Sequence edits in a minibinder against a Saprospiraceae lipocalin-like domain-containing protein

Target sequence: MNKSIYLFLFMLIGASCKKDTLINNSLIKGKWMVTEAHRDGKKTKMMSGAYFYFDDSIISTNYMGADNQFYYYIDKNNIFEKTHNELLFQTLLDKEQNLIFETKIQNVPFTLKLKKE

Starting binder, 89 residues: NEKDEKYKRLRSKMLKQFLGRYFKNKELVKELAKILLEMYKSGDKEKYKKKLKEVIKKYLPKLSEDEVEEMAEFFILIFKEIVRLIKKQ

Co-folded model of the target and the binder:
């Protein structure tokens, strides 16, 4: 009995320890605010307070300063711009329901932590 | 040609909107935008990063040296990305 409980808990922990949660349009829809950002591994304030707004087909965002829109689609936790199929963000949903974006701007890695509004 | 002038106008517009998110002072924004455009034409990042930092310190003297450096590097990085995105269109 006790061994079966530990095996069951171990399987549940193992199943949820990786990037197992897939994002989709339903989960991502709405407005998200950047609460924390890292540039090349160092915390930065330069993107704090940026927004991302997702509807079914369009991202609206000012994360590069000016308001801009992209047609997008999602494939295996990656967000792509639709016109050129360019990878915009690799994504992760953390345990606290923060959306984590990983991207490169001019080959410099950025990590954005987003909280839903 | 017509495409080149359209790209230059769009580039300037997007750069000023980007800098305008961080600064309300229009003269500061114009000064920073001019330096970034000159850097792009010359290809001399270090010379023009120094000029950016001098202007930022002049208008925002309470910022630390690290904050000024980070801000200057970020503006250069985003300006290069703006140029890339416009050329992709």
């Amino acid at each position: 009995m006790n061994k079966s409980i530990y095996l069951f808990l171990f399987m549940l922990i193992g199943a949820s320890c990786k990037k197992d949660t897939l994002i989709n349009n339903s989960l991502i829809k709405g407005k998200w605010m950047v609460t924390e950002a890292h540039r090349d591994g160092k915390k930065t304030k330069m993107m704090s307070g940026a927004y991302f707004y997702f509807d079914d087909s369009i991202i609206s965002t000012n994360y590069m300063g000016a308001d801009n829109q992209f047609y997008y689609y999602i494939d295996k936790n990656n967000i792509f711009e639709k016109t050129h199929n360019e990878l915009l963000f690799q994504t992760l949903l953390d345990k606290e329901q923060n959306l984590i974006f990983e991207t490169k701007i001019q080959n410099v890695p950025f990590t954005l932590k987003l909280k839903k509004e | 040609n017509e495409k080149d002038e359209k790209y230059k106008r769009l580039r300037s517009k997007m750069l000023k909107q980007f800098l305008g998110r961080y600064f309300k002072n229009k003269e500061l924004v114009k000064e920073l935008a001019k330096i970034l455009l000159e850097m792009y034409k010359s290809g001399d990042k270090e010379k023009y990063k120094k000029k950016l930092k001098e202007v930022i310190k002049k208008y925002l003297p309470k910022l630390s040296e690290d904050e000024v450096e980070e801000m200057a590097e970020f503006f250069i990085l985003i300006f290069k990305e703006i140029v890339r995105l416009i050329k992709k269109q």

The site on the target comprised a nonpolar surface formed by M46, M47, M64, I105, V108 and F110, together with the G65–A66 loop segment and polar residues including R39, T44, Q106 and E86. The starting binder met it with helix 1 (Q17, F18, R21, Y22) and helix 4 (E70 to K88). Every structure and outcome described here was computed, and none was measured. Each variant was built on and compared with the parent, the best design up to that point, and its edits were discarded unless stated otherwise.

Y22F+K24G+L77I was predicted to be neutral. Binder F22 still packed against target M46 but lacked the hydroxyl that had hydrogen-bonded to its backbone. I77 kept the leucine's contacts with target I105, Q106, V108 and F110, and loop position 24 stayed off the interface. Both conservative interface edits thus seemed tolerable.

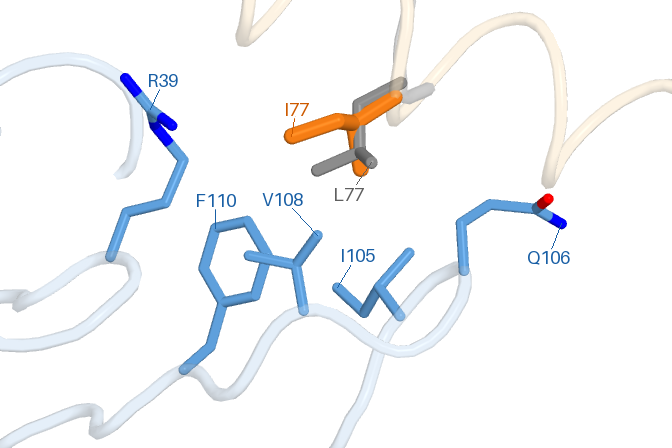
L77I beside target R39, I105, Q106, V108 and F110, with the old side chain in gray, the new one in orange and target residues in blue. These views use one predicted model apiece and draw its polar contacts as dashes; the discussion ignores those that don't recur across predictions.

F18M+R21V+L85F ranked far lower. Binder F18 had rested on target G65, R21 on A50 and G65, and L85 on M64. None of the replacements made steady contact, and the pose shifted. Valine probably could not replace the reach of arginine or its hydrogen bond to the target N62 backbone.

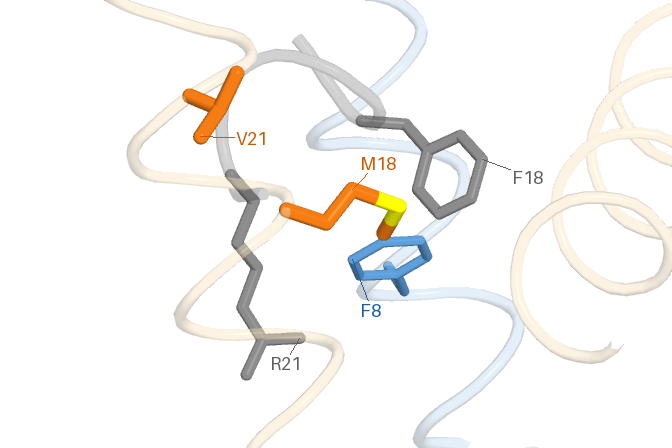
R21V and F18M with target F8, the old binder laid onto the new pose.

With M71Q+L77F+K88Y, the modelled interaction became much weaker. The binder shifted, and F77 no longer reached target V108. Y88 exchanged the lysine's salt bridge to target E86 for a hydrogen bond and wider packing. Binder positions 71 and 22 both lost target M46, which may have outweighed those gains.

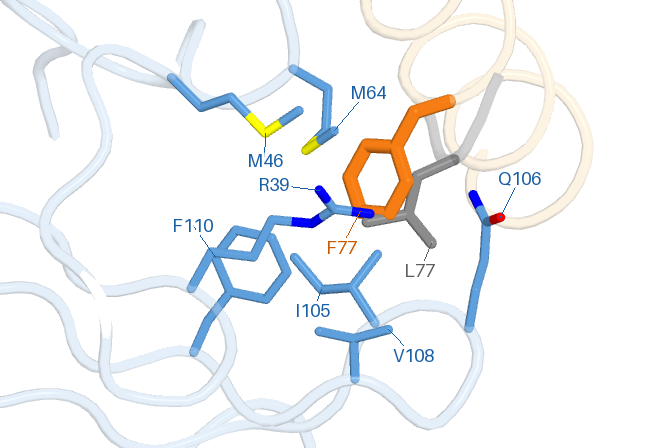
L77F near target M46, I105, Q106, V108 and F110.

M71F+F74L+L77Q was predicted to be strongly deleterious. No reliable pose emerged, so the new contacts were unknown. The edits altered two binder side chains that had covered target M46 and put a polar amide at 77, where leucine had faced a largely nonpolar patch.

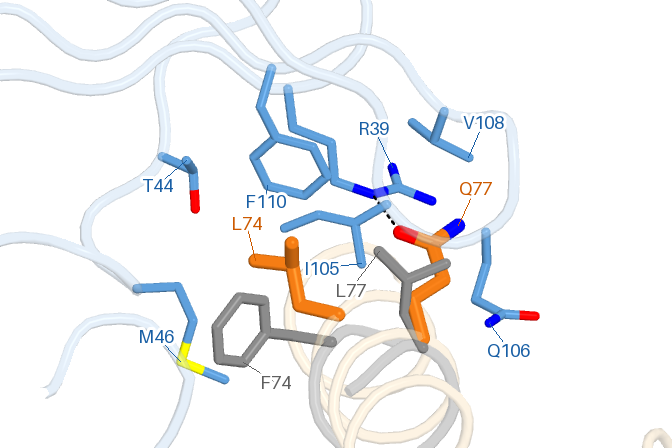
L77Q and F74L near target M46, I105, V108 and F110.

R21Y+E73A+I78R ranked far worse and could not be placed with confidence. Binder E73 had only grazed target R39, whereas R21 had bonded to the N62 backbone and I78 had packed against M64 and I105. Burying a charge between those last two residues was one plausible cost.

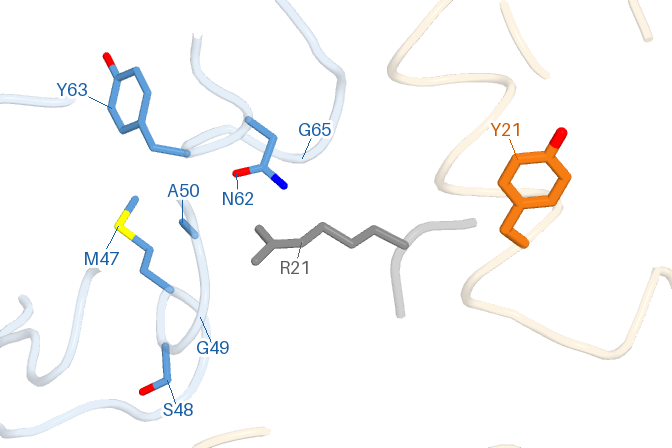
R21Y near target A50, N62 and G65, the variant laid onto the earlier design's pose.

E73L+F75N+L77F was predicted to bind much more weakly, and its pose was uncertain. Asparagine was probably a poor substitute for the binder F75 ring against target M46, although the added bulk at 77 or the lost charge at 73 could also have contributed.

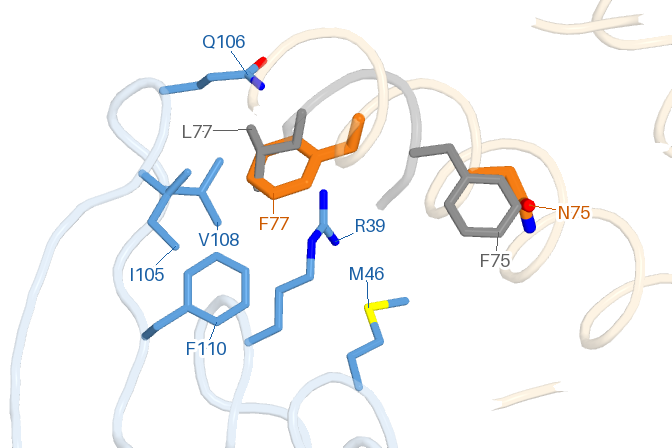
L77F and F75N near target M46, I105, V108 and F110.

R21Y+L77M+E81K also ranked far lower, with no dependable pose. Binder E81 had packed against target M64 and I105 and hydrogen-bonded to Q106. Lysine reversed its charge and could not accept such a bond, but its effect was inseparable from those of the other edits.

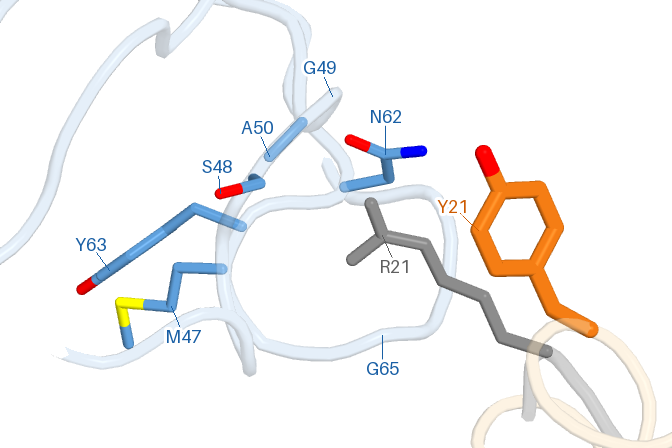
R21Y near target A50, N62 and G65, the variant laid onto the earlier design's pose.

L10Y+M14I+E70D was predicted to be beneficial and became the parent. Binder D70 gave up the glutamate's packing on target M46, kept the hydrogen bonds to R39 and T44, and added a salt bridge to R39. Binder E67 also paired with target K45, while L85 loosened from M64. Since Y10 made no steady contact and I14 only brushed target A66, better charge pairing was the likeliest explanation, though it was not tested alone.

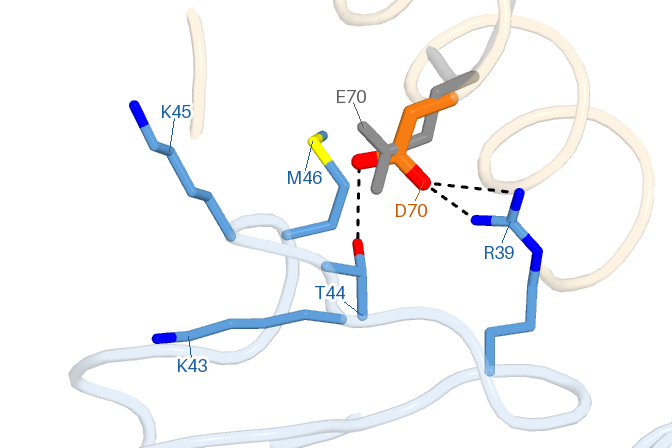
E70D beside target R39, T44, K45 and M46.

Y22E+D70E+F74I ranked far worse. Binder E22 all but lost target M46, and I74 touched R39, T44 and M46 but left the ring's former partners M47 and F110. The restored E70 held the salt bridge to target R39 without the hydrogen bonds that aspartate had made to R39 and T44, suggesting that the shorter acid fitted better.

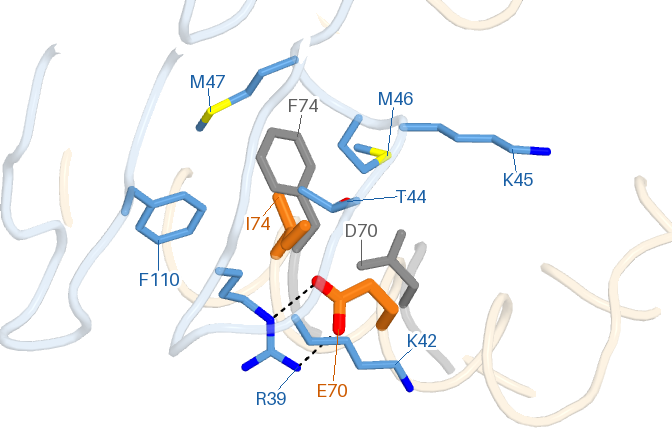
F74I and D70E near target R39, T44, M46, M47 and F110.

R21F+Y22E+F74T left the ranking essentially unchanged. Binder F21 moved off target A50 to lie against M64 and G65, and E22 lost M46. T74 gave up target M47 but kept M46 and F110 and hydrogen-bonded to R39. Binder Q17 gained hydrogen bonds to the target backbone at M64 and A66, which may have helped offset the losses.

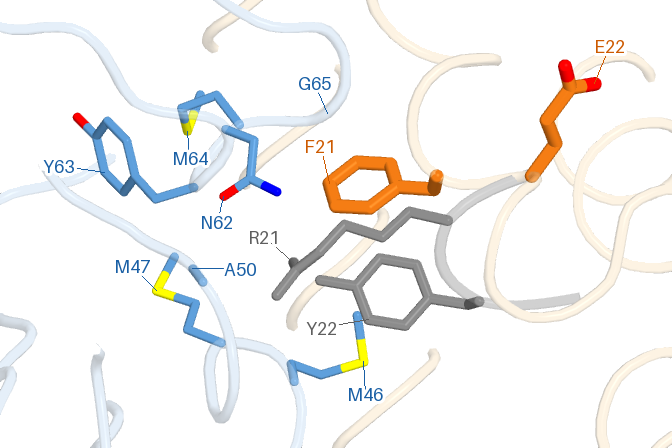
R21F and Y22E near target M46, A50, M64 and G65.

The modelled interaction weakened greatly with I14V+E73D+L77Y. Binder D73 gained a salt bridge to target R39, and V14 lost a marginal contact with A66. Y77 touched target R39 and V108 but abandoned I105, Q106 and F110, suggesting that its large, polar-tipped ring fitted this patch poorly.

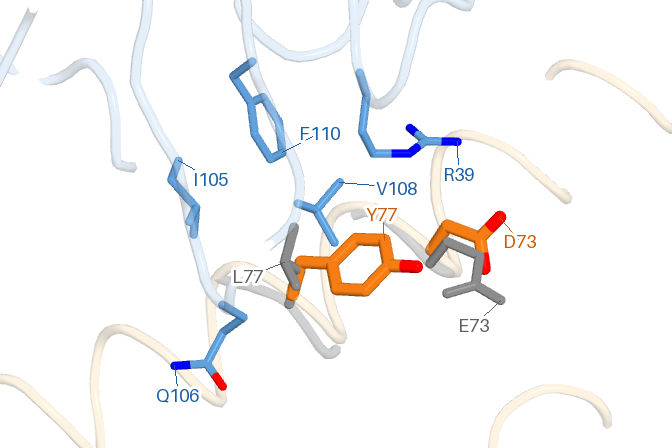
L77Y and E73D beside target R39, I105, Q106, V108 and F110.

M71F+F75Y+L85Q was predicted to be strongly deleterious. Both new rings still packed against target M46, and Q85 gave up only a faint contact with M64. Binder Y22 lost its hydrogen bond to the M46 backbone, but the contacts did not explain so large a drop.

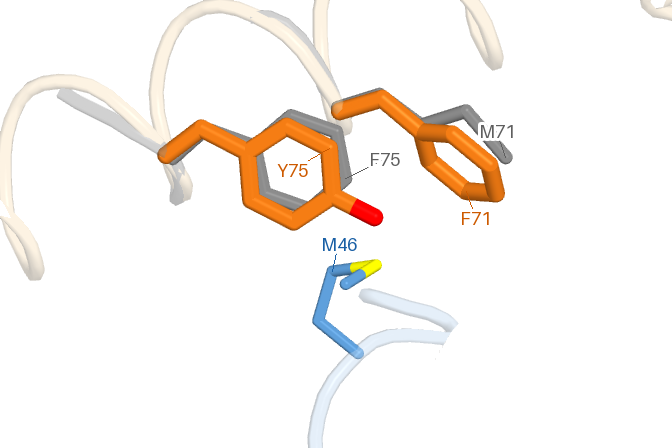
M71F and F75Y beside target M46.

F74M+L77F+K88L ranked far lower. Binder M74 and F77 retained their predecessors' partners, and F77 added a backbone hydrogen bond to target Q106. L88, however, lost target H84 and the salt bridge to E86. Binder R21, D70 and I78 also lost contacts, hinting at a poorer fit along the interface.

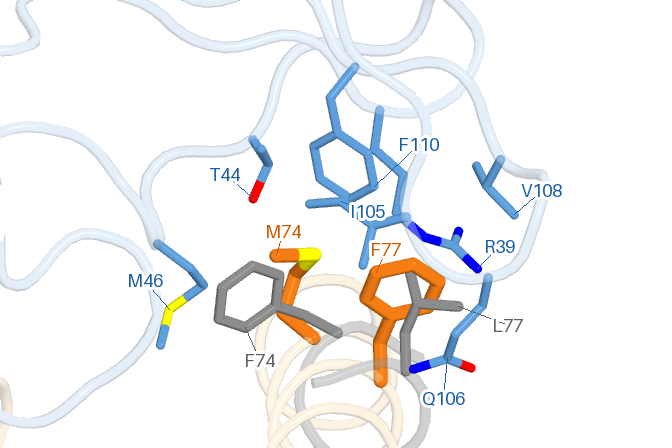
L77F and F74M near target M46, I105, Q106, V108 and F110.

F18N+R21Q+E81R was predicted to bind far more weakly. The binder adopted a different pose, with N18 hydrogen-bonded to target N78, Q21 grazing N78 and Q90, and R81 making no steady contact. All three original side chains had touched target M64 or G65, so the edits plausibly removed the hold on that loop.

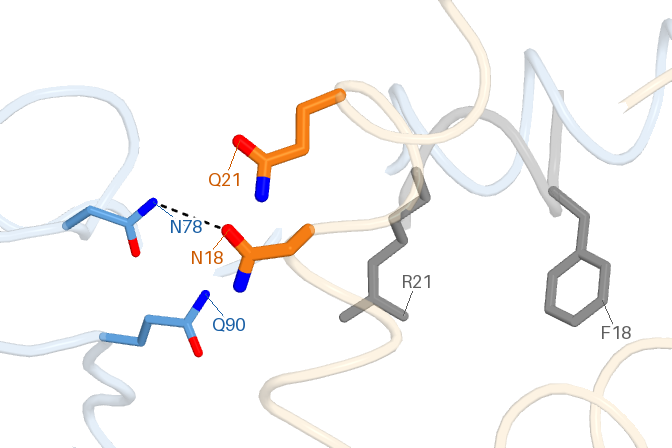
R21Q and F18N with target N78 and Q90, the old binder laid onto the new pose.

F18I+V29I+L77I ranked higher and became the parent. Binder I18 lay against target G65 and A66 instead of M64 and G65, while I77 kept all the leucine's partners and added R39. Binder D70 gained a hydrogen bond to the target K45 backbone, and F74 lost F110. I29, in helix 2, was off the interface. Branched aliphatic side chains seemed to suit these surfaces, but L77I had earlier been part of a neutral variant and could not take sole credit.

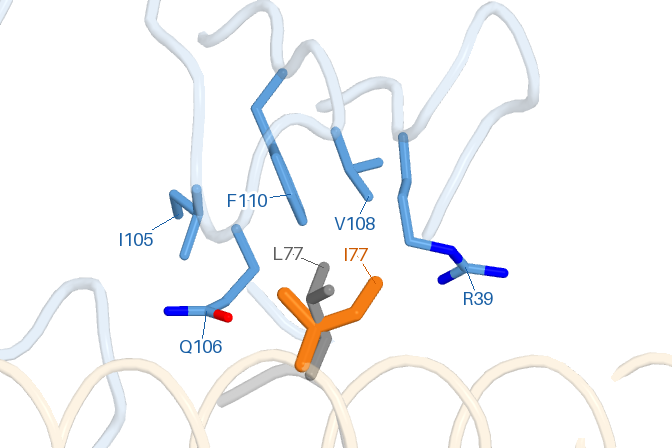
L77I beside target R39, I105, Q106, V108 and F110.

E5K+Y7K+Y22E ranked far worse. Binder positions 5 and 7 made no steady target contact before or after. E22 lost both the packing and the backbone hydrogen bond at target M46, and binder I18 and R21 slipped from target A66 and G65, respectively. Because Y22E had also appeared in a neutral variant, any cost of losing the tyrosine probably depended on the accompanying edits.

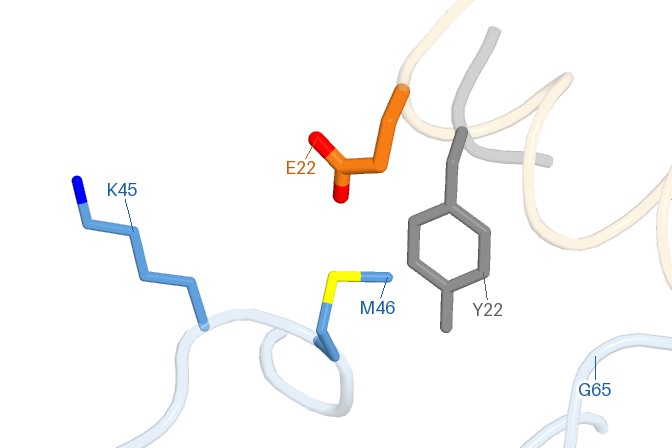
Y22E near target K45, M46 and G65.

The best design carried L10Y+M14I+F18I+V29I+E70D+L77I, ranked better than the start and had a confidently predicted interface.

Final binder: NEKDEKYKRYRSKILKQILGRYFKNKELIKELAKILLEMYKSGDKEKYKKKLKEVIKKYLPKLSEDEVEDMAEFFIIIFKEIVRLIKKQ

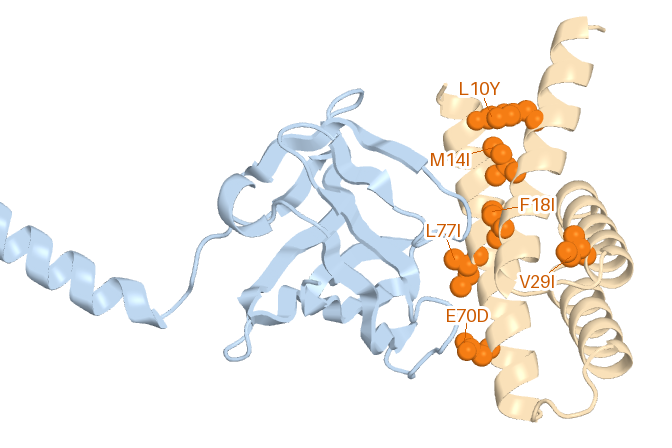
The final complex, with the target in pale blue, the binder in pale orange and side chains that differ from the start as orange spheres.

The predictions favored a nonpolar center flanked by matched charges, although no edit was tested alone. Binder Y22, M71, F74 and F75 covered target M46, with F22 and, in one combination, E22 and T74 tolerated. Position 77 did best with isoleucine or leucine against target I105, V108 and F110, alongside I78 against M64 and I105. On the target G65 loop, the predictions favored a hydrophobic residue at binder position 18, best isoleucine, and arginine at 21, where phenylalanine was also tolerated once. At the edges, they favored binder D70 against target R39 and T44, E67 against K45, E81 against Q106, and R84 and K88 against E86. The changes to avoid, each seen only in much lower-ranking combinations, included aromatic residues, methionine or glutamine at 77, replacement of M71 or F75, a positive charge at 78 or 81, and removal of the charge at 88.